# Designing a minibinder against a putative pre-16S rRNA nuclease

This site poses a problem of mixed chemistry: aromatic and aliphatic side chains lie among acids and polar groups, so a binder must cover greasy surface while accommodating charge. The target is a putative pre-16S rRNA nuclease from the Patescibacteria group, possibly a single domain of it. All structures and binding outcomes here are computed, and none has been tested experimentally.

Target sequence: MKGKTTIMNMGRVLAIDYGTKRVGLATAWAGLAEPLKVIQNDGTNALYATLQAVIEEIRPELIVVGLSENEMAEQTRTFVKNLKEYLWQSMEAVPEFVFTDETLSSAEVQRKLKEAGHRDLRQEMIDHYAAAQFLQEYLDLHQSSESQ

Starting binder, 93 residues: NNLDFRGLSAEEVIELSYAAGFHERIVEFYRSGRLTRRQAAEHAIEHARKIEARFGVRFRNVPPTPDVTAEELAALLEELRRFFEEFRREIRQ

Here is the predicted structure of the unmutated complex.
Amino acid sequence: MKGKTTIMNMGRVLAIDYGTKRVGLATAWAGLAEPLKVIQNDGTNALYATLQAVIEEIRPELIVVGLSENEMAEQTRTFVKNLKEYLWQSMEAVPEFVFTDETLSSAEVQRKLKEAGHRDLRQEMIDHYAAAQFLQEYLDLHQSSESQ
Amino acid sequence: NNLDFRGLSAEEVIELSYAAGFHERIVEFYRSGRLTRRQAAEHAIEHARKIEARFGVRFRNVPPTPDVTAEELAALLEELRRFFEEFRREIRQ
Repeated sequence: MKGKTTIMNMGRVLAIDYGTKRVGLATAWAGLAEPLKVIQNDGTNALYATLQAVIEEIRPELIVVGLSENEMAEQTRTFVKNLKEYLWQSMEAVPEFVFTDETLSSAEVQRKLKEAGHRDLRQEMIDHYAAAQFLQEYLDLHQSSESQ
Repeated sequence: NNLDFRGLSAEEVIELSYAAGFHERIVEFYRSGRLTRRQAAEHAIEHARKIEARFGVRFRNVPPTPDVTAEELAALLEELRRFFEEFRREIRQ
């Protein structure tokens, strides 16, 4: 009955842009996405604990994970498997996870920011905007599910 | 409050540039019916409060709750629009 809950009842959504060095986060409510933050990925359980804290604060009904191509896609799938296992040990309820295509989102964000005349951008300034972009694309595609 | 837009760091300019675009999406979604009045108000109030906290500005038309009249929402949206219009004008110089 997801389509019947309509745009008015969609709860919070969290987006994760997984990277081996950094993780970009975005949130959405009522169909509008915005960047949240970038967190560092040192390859330890500290990442999962940080993400659990974010998930507990946001209380998302859905987690959208960006999926790129090739080896990065496989690393992302492994990350999600490990995160779910971590959350299942620690939380009463683990939100639903879905993947969405994000192949060009980071490059698109960089291009848009450069076109707007912004100074040279550090990557840690971009990852959460890239997450917001693919989250908004996902929501636009699924908020009007019947039009798809 | 007068925020010195020309004294902003590169990160602050990026933040406000994105914030301006986000405001435009709130307005677009509200005008098109993708957001109810209450939902648009909730987004706009939160957006305004984040900007106040981040940049030390004060907006006059921020309602205490999203249970607003059409006139209250219009006043908030217009105040935010004018704020971002001035920001964009100042950084182009």

Every substitution is in the binder. Each design is made from, and compared with, the best one so far, called the template.

## Design 1: I14L and Y18W

In the binder's first helix, I14 touches target H118 and Y129, while Y18 lies against target P35 and Y129. How does this variant bind compared with the starting design?

Prediction: It binds more tightly. L14 keeps Y129 but leaves H118, and W18 extends its reach to target A33 and E34. The larger ring probably covers this patch better, though L14 may contribute. Both substitutions enter the template.

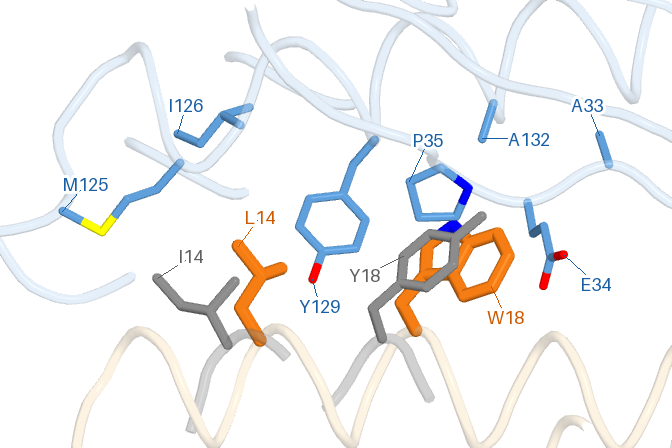
Y18W and I14L near target A33, E34, P35 and Y129, with old side chains gray, new ones orange and target residues blue. Only one of the repeated predictions is pictured each time, with dashes for its possible hydrogen bonds; the text goes by what most predictions agree on, which may be fewer bonds.

## Design 2: F22W and E42I

F22, in helix 1, rests on target L32; E42, in helix 2, rests on target W29. True or false: these substitutions strengthen binding.

Prediction: False; binding gets weaker. W22 adds target E34 and a hydrogen bond to the A33 backbone, and I42 keeps W29. However, binder W18 loses target E34, so the neighboring tryptophans may compete for space.

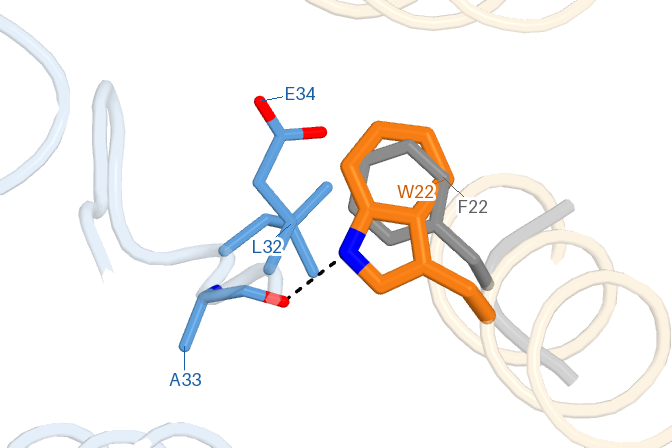
F22W beside target L32, A33 and E34.

## Design 3: E15Q and I26F

In helix 1, E15 grazes target Y129 and I26 meets target L32. Do these substitutions give better affinity than the template has?

Prediction: No, poorer affinity. Both keep their partners, but the binder shifts. Its W18 and F22 gain contacts, while its R34, L35 and E42 lose their hold on target D140, A30 and W29, respectively. The bulkier F26 may force this rearrangement.

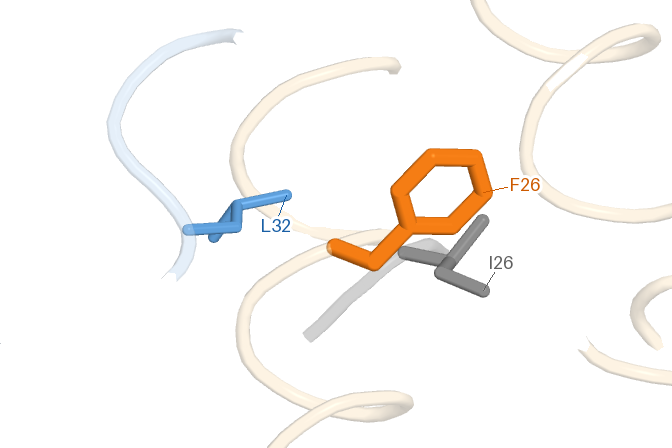
I26F next to target L32.

## Design 4: A10L and R25F

Along helix 1, A10 brushes target H118 and L121, while R25 lies on target Q136 and forms a salt bridge with D140. What consequence does this pair have for binding?

Prediction: Binding becomes much weaker. Binder L10 and L14 reach target M125 as binder E11 loses it, and F25 only skims target L32 and K112. A nonpolar ring probably suits the polar Q136 and D140 patch poorly.

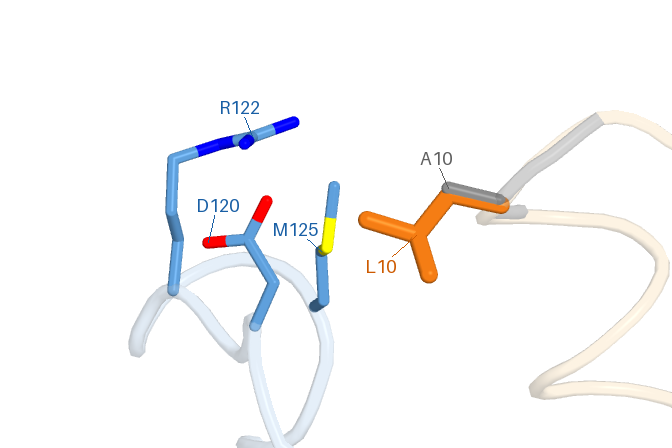
A10L near target D120, R122 and M125, with the old binder superimposed on the new pose.

## Design 5: A10L and E46Y

A10 has only slight contact with target H118 and L121. In helix 2, E46 sits near the like charge of target E34. How does the variant compare with the template?

Prediction: It binds more weakly. Y46 removes the repulsion and meets target W29, binder H47 hydrogen-bonds to target E34, and L10 engages target H118 and M125. Yet binder E11 again loses M125, and W18 loses E34. Leucine at 10 may disturb its neighbors' packing.

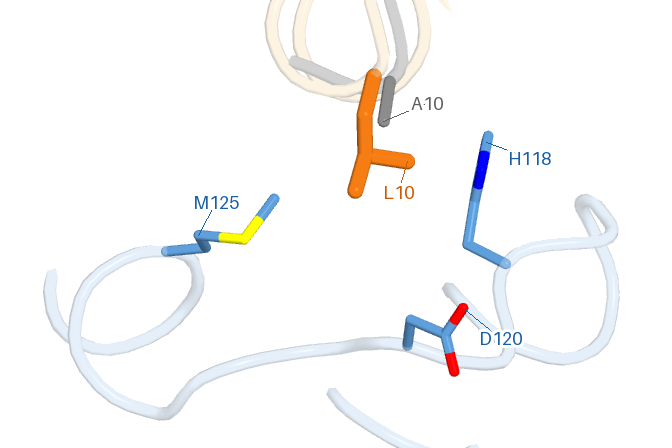
A10L near target H118, D120 and M125, with the old binder overlaid on the new pose.

## Design 6: L14I and E42Y

L14 leans on target Y129, and E42 on target W29. True or false: this pair strengthens binding.

Prediction: False; binding is essentially unchanged. I14 adds target L113, H118 and L121, and Y42 keeps W29 while hydrogen-bonding to target R12. Binder W18 loses target E34. Either aliphatic side chain seems acceptable at 14, and the added contacts bring no net gain.

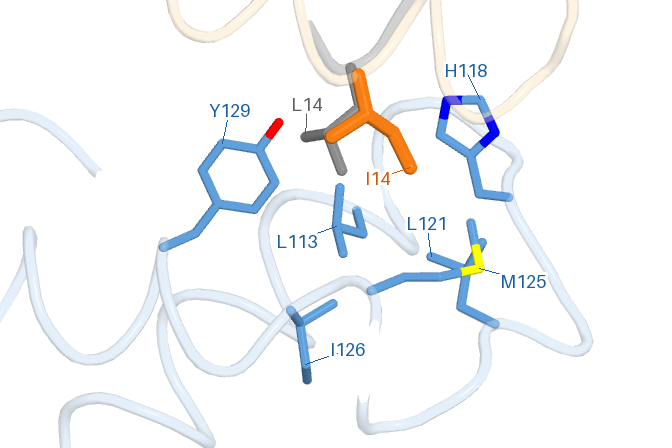
L14I among target L113, H118, L121 and Y129.

## Design 7: W18F and H43F

W18 spans target A33, E34, P35 and Y129. H43, in helix 2, touches target W29 and L32 and hydrogen-bonds to the W29 backbone. Does this pair improve affinity?

Prediction: No, about equal affinity. F18 retains only Y129, while F43 trades the hydrogen bond for packing across target W29, A30 and L32. A loss at 18 may cancel a gain at 43.

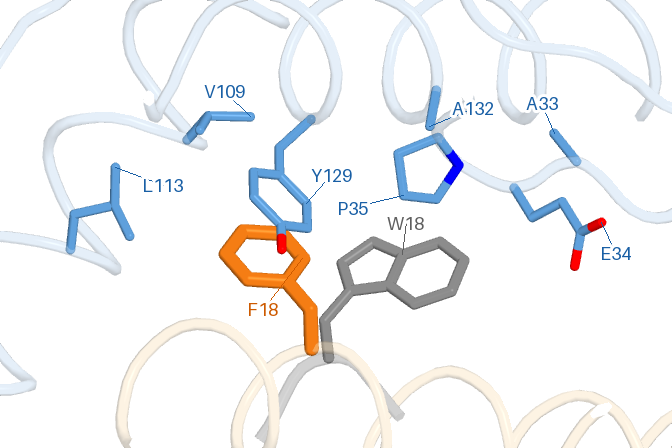
W18F near target A33, E34, P35 and Y129.

## Design 8: E11D and W18H

E11, in helix 1, lies against target M125, and W18 covers target A33 through P35 along with Y129. What do these substitutions do to binding?

Prediction: Binding becomes weaker. D11 still touches M125, but H18 keeps only P35 and Y129. The smaller, more polar ring probably buries this surface less well, although the shortened acid may share the blame.

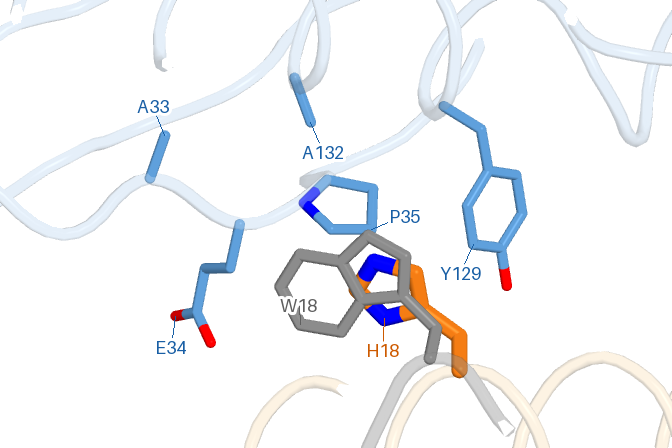
W18H facing target A33, E34, P35 and Y129.

## Design 9: A10P and R25S

A10 sits at the edge of target H118 and L121; R25 engages target Q136 and D140. How does this variant bind relative to the template?

Prediction: It binds about as well. P10 has no lasting contact and S25 just brushes target L32. Elsewhere, binder S17 hydrogen-bonds to target H118 and binder L14 reaches target M125. The R25 salt bridge appears dispensable here, perhaps because these gains compensate.

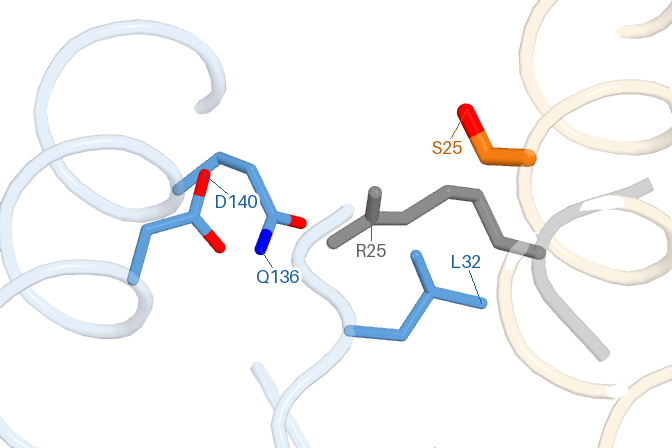
R25S near target L32, Q136 and D140.

## Design 10: W18R and F22K

W18 covers target A33, E34, P35 and Y129, beside F22 on target L32. True or false: these substitutions tighten binding.

Prediction: False; binding gets far weaker. The binder has no reliable placement, so new contacts cannot be assigned. Despite the nearby target acid E34, flexible cations are probably poor replacements for rings that cover nonpolar surface.

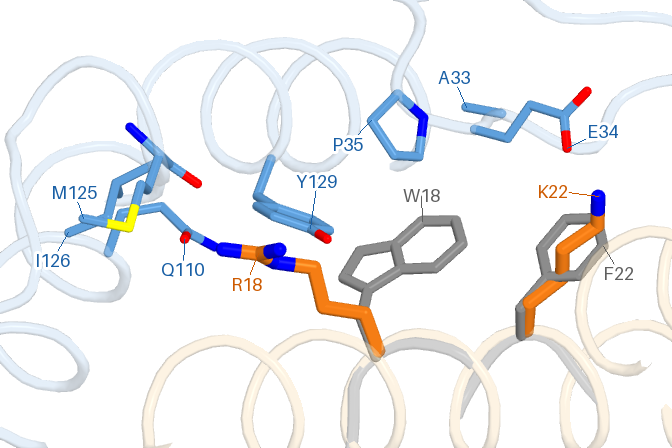
W18R and F22K near target A33, E34, P35 and Y129, with the variant laid onto the template's pose.

## Design 11: F29L and R34M

F29, in helix 1, touches target L32. In the following loop, R34 forms a salt bridge with target D140 and a hydrogen bond with Q143. Does this pair raise affinity?

Prediction: No, affinity is similar. L29 keeps L32, and M34 lies against Q143 without either polar bond. Small packing gains by binder W18, F22 and R25 may offset the loss, or those bonds may contribute little.

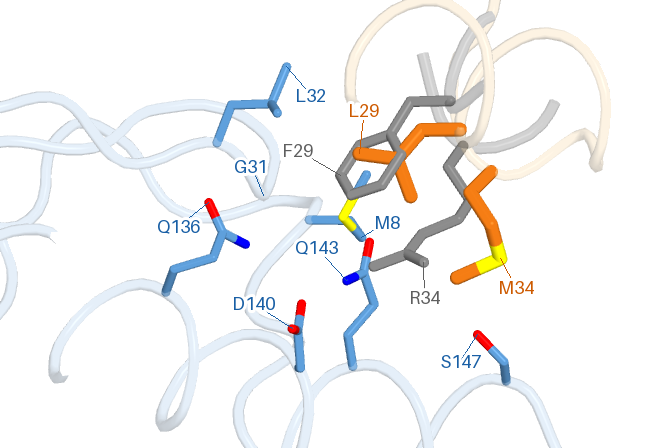
F29L and R34M near target L32, D140 and Q143.

## Design 12: A10P and F22W

A10 lightly touches target H118 and L121, and F22 meets target L32. What effect does this combination have on binding?

Prediction: Binding becomes much weaker. P10 settles against H118 and L121, W22 adds target E34, and binder R34 loses its bridge to target D140. These contacts hardly explain so large a drop. Since A10P is tolerated in design 9 and both F22W designs decline, tryptophan is the likelier culprit.

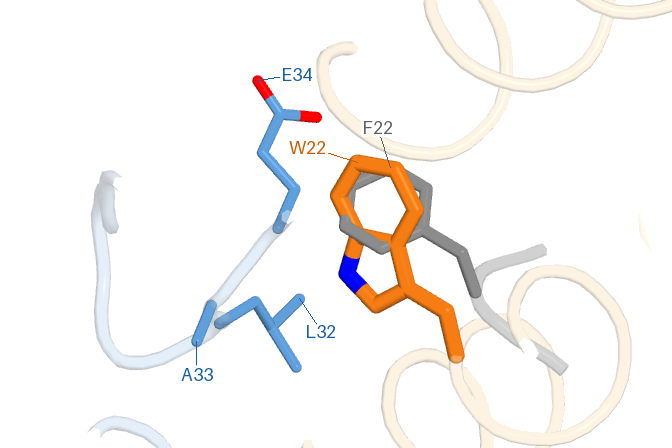
F22W against target L32, A33 and E34.

## Design 13: R25I and Q39R

R25 contacts target Q136 and D140, while Q39, in helix 2, rests on target M8 and W29. How does this variant compare with the template?

Prediction: It binds far more weakly, and its position on the target is uncertain. Isoleucine may be a poor match for the polar patch, as phenylalanine seems to be, but the charge added at 39 could also matter.

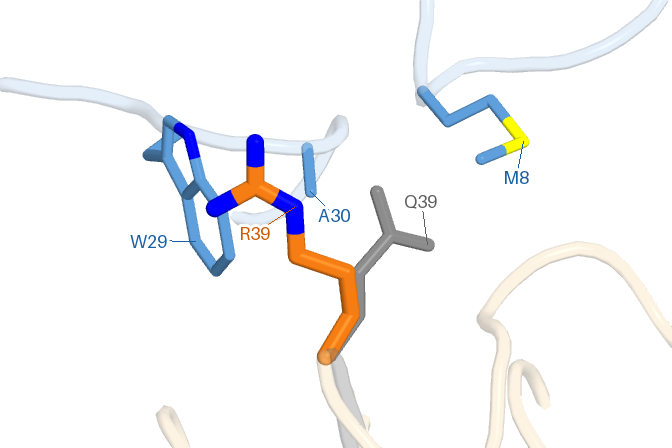
Q39R near target M8, W29 and A30, with the variant placed in the template's pose.

## Design 14: E11D and K50N

E11 touches target M125, and K50, in helix 2, forms a salt bridge with target E34. True or false: this pair improves binding.

Prediction: False; binding weakens. D11 only grazes target R122 and M125, N50 makes no consistent contact, and binder W18 loses target E34. Both shorter side chains probably lack the necessary reach, and asparagine also lacks the complementary charge.

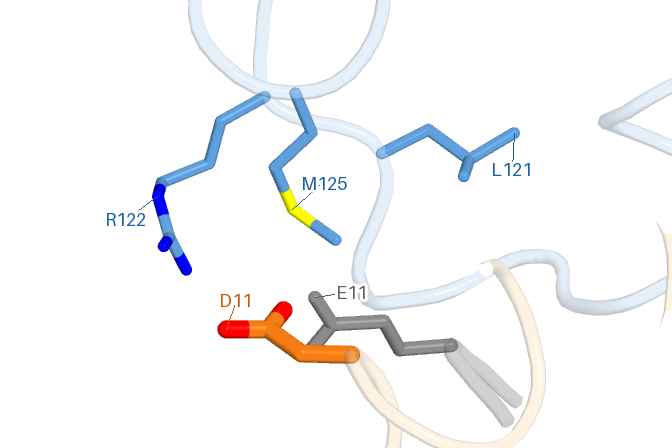
E11D near target L121, R122 and M125.

## Design 15: R25F and R34M

Both arginines pair with target D140; R25 also touches target Q136, and R34 hydrogen-bonds to target Q143. Does replacing them give better affinity?

Prediction: No, much poorer affinity. F25 skims target L32 and M34 rests on Q143, leaving D140 without either partner. Binder E11, W18 and L35 also lose contacts, though S17 and H43 gain some. R34M is tolerated in design 11, which points toward F25 or the combined loss of charge.

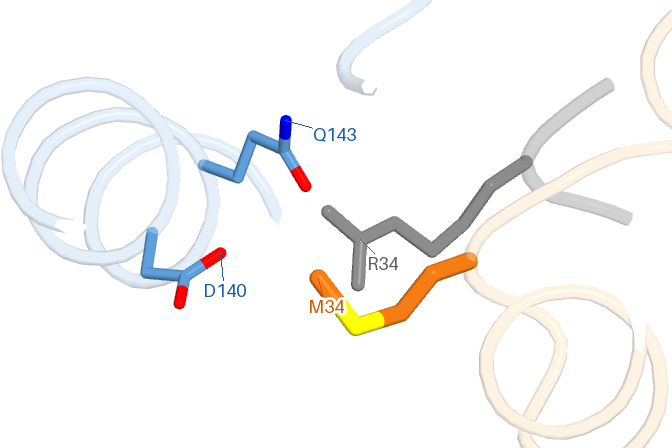
R34M beside target D140 and Q143.

## Design 16: F22Y and H43F

F22 sits on target L32, and H43 touches target W29 and L32, with a hydrogen bond to the W29 backbone. What consequence do these substitutions have for binding?

Prediction: Binding becomes stronger. Y22 spreads over target L32, A33 and E34, while F43 covers target W29, A30 and L32. Binder W18 gains target Q133, and binder F29 gains target G31. Broader aromatic packing probably outweighs the lost hydrogen bond and the contacts given up by binder R34, L35 and Q39. Neither substitution is tested alone, and both enter the template.

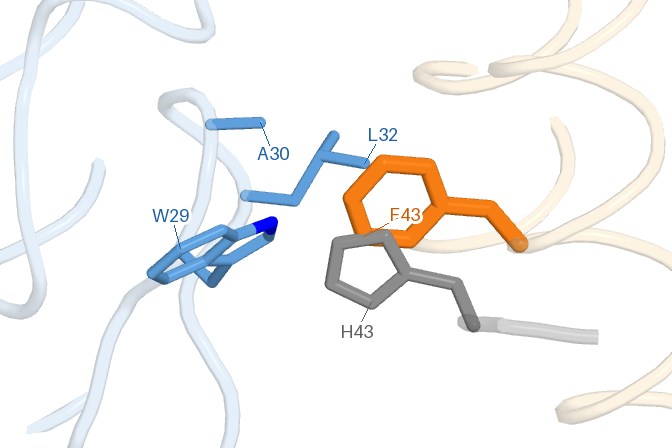
H43F against target W29, A30 and L32.

## Design 17: E42G and H47N

In the updated template, neither of these helix 2 residues touches the target consistently. How does this variant bind by comparison?

Prediction: It binds more tightly. G42 and N47 also make no stable contact, and the only gain is binder R34 packing against target Q143. The contacts do not explain the improvement. Both substitutions are kept.

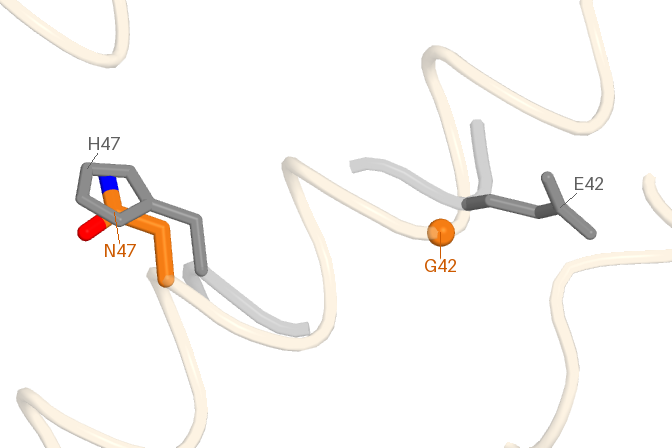
E42G and H47N, with no target residue close enough to be drawn.

## The final design and the target's preferences

Design 17 is the best overall, carrying I14L, Y18W, F22Y, E42G, H43F and H47N. It is predicted to bind far better than the starting design, with a confidently modeled interface.

Final sequence: NNLDFRGLSAEEVLELSWAAGYHERIVEFYRSGRLTRRQAAGFAIENARKIEARFGVRFRNVPPTPDVTAEELAALLEELRRFFEEFRREIRQ

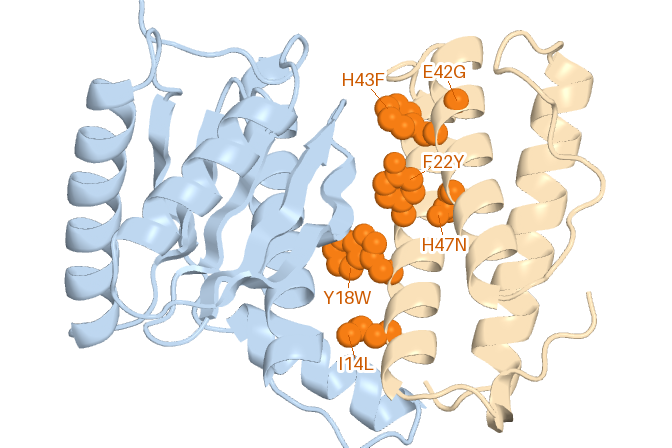
The whole final complex, with the target pale blue, the binder pale orange and side chains that differ from the start as orange spheres.

The predictions favor an aromatic core. Binder W18 covers target A33 through P35, Y129, A132 and Q133, and hydrogen-bonds to the A33 backbone. Binder Y22 lies on target L32 and A33, and binder F43 spans target W29, A30 and L32. Around this core, leucine or isoleucine suits position 14 by target Y129, and phenylalanine or leucine suits 29 by target L32.

At the edges, the models favor a small residue at 10, glutamate at 11, lysine at 50 opposite target E34, and a polar residue at 25, where arginine pairs with target D140 but serine is tolerated.

Because the substitutions come in pairs, the warnings are inferences. The predictions argue against leucine at 10, histidine at 18, cations at 18 and 22, tryptophan at 22, phenylalanine at 26, large nonpolar residues at 25, and removing both arginines that face target D140.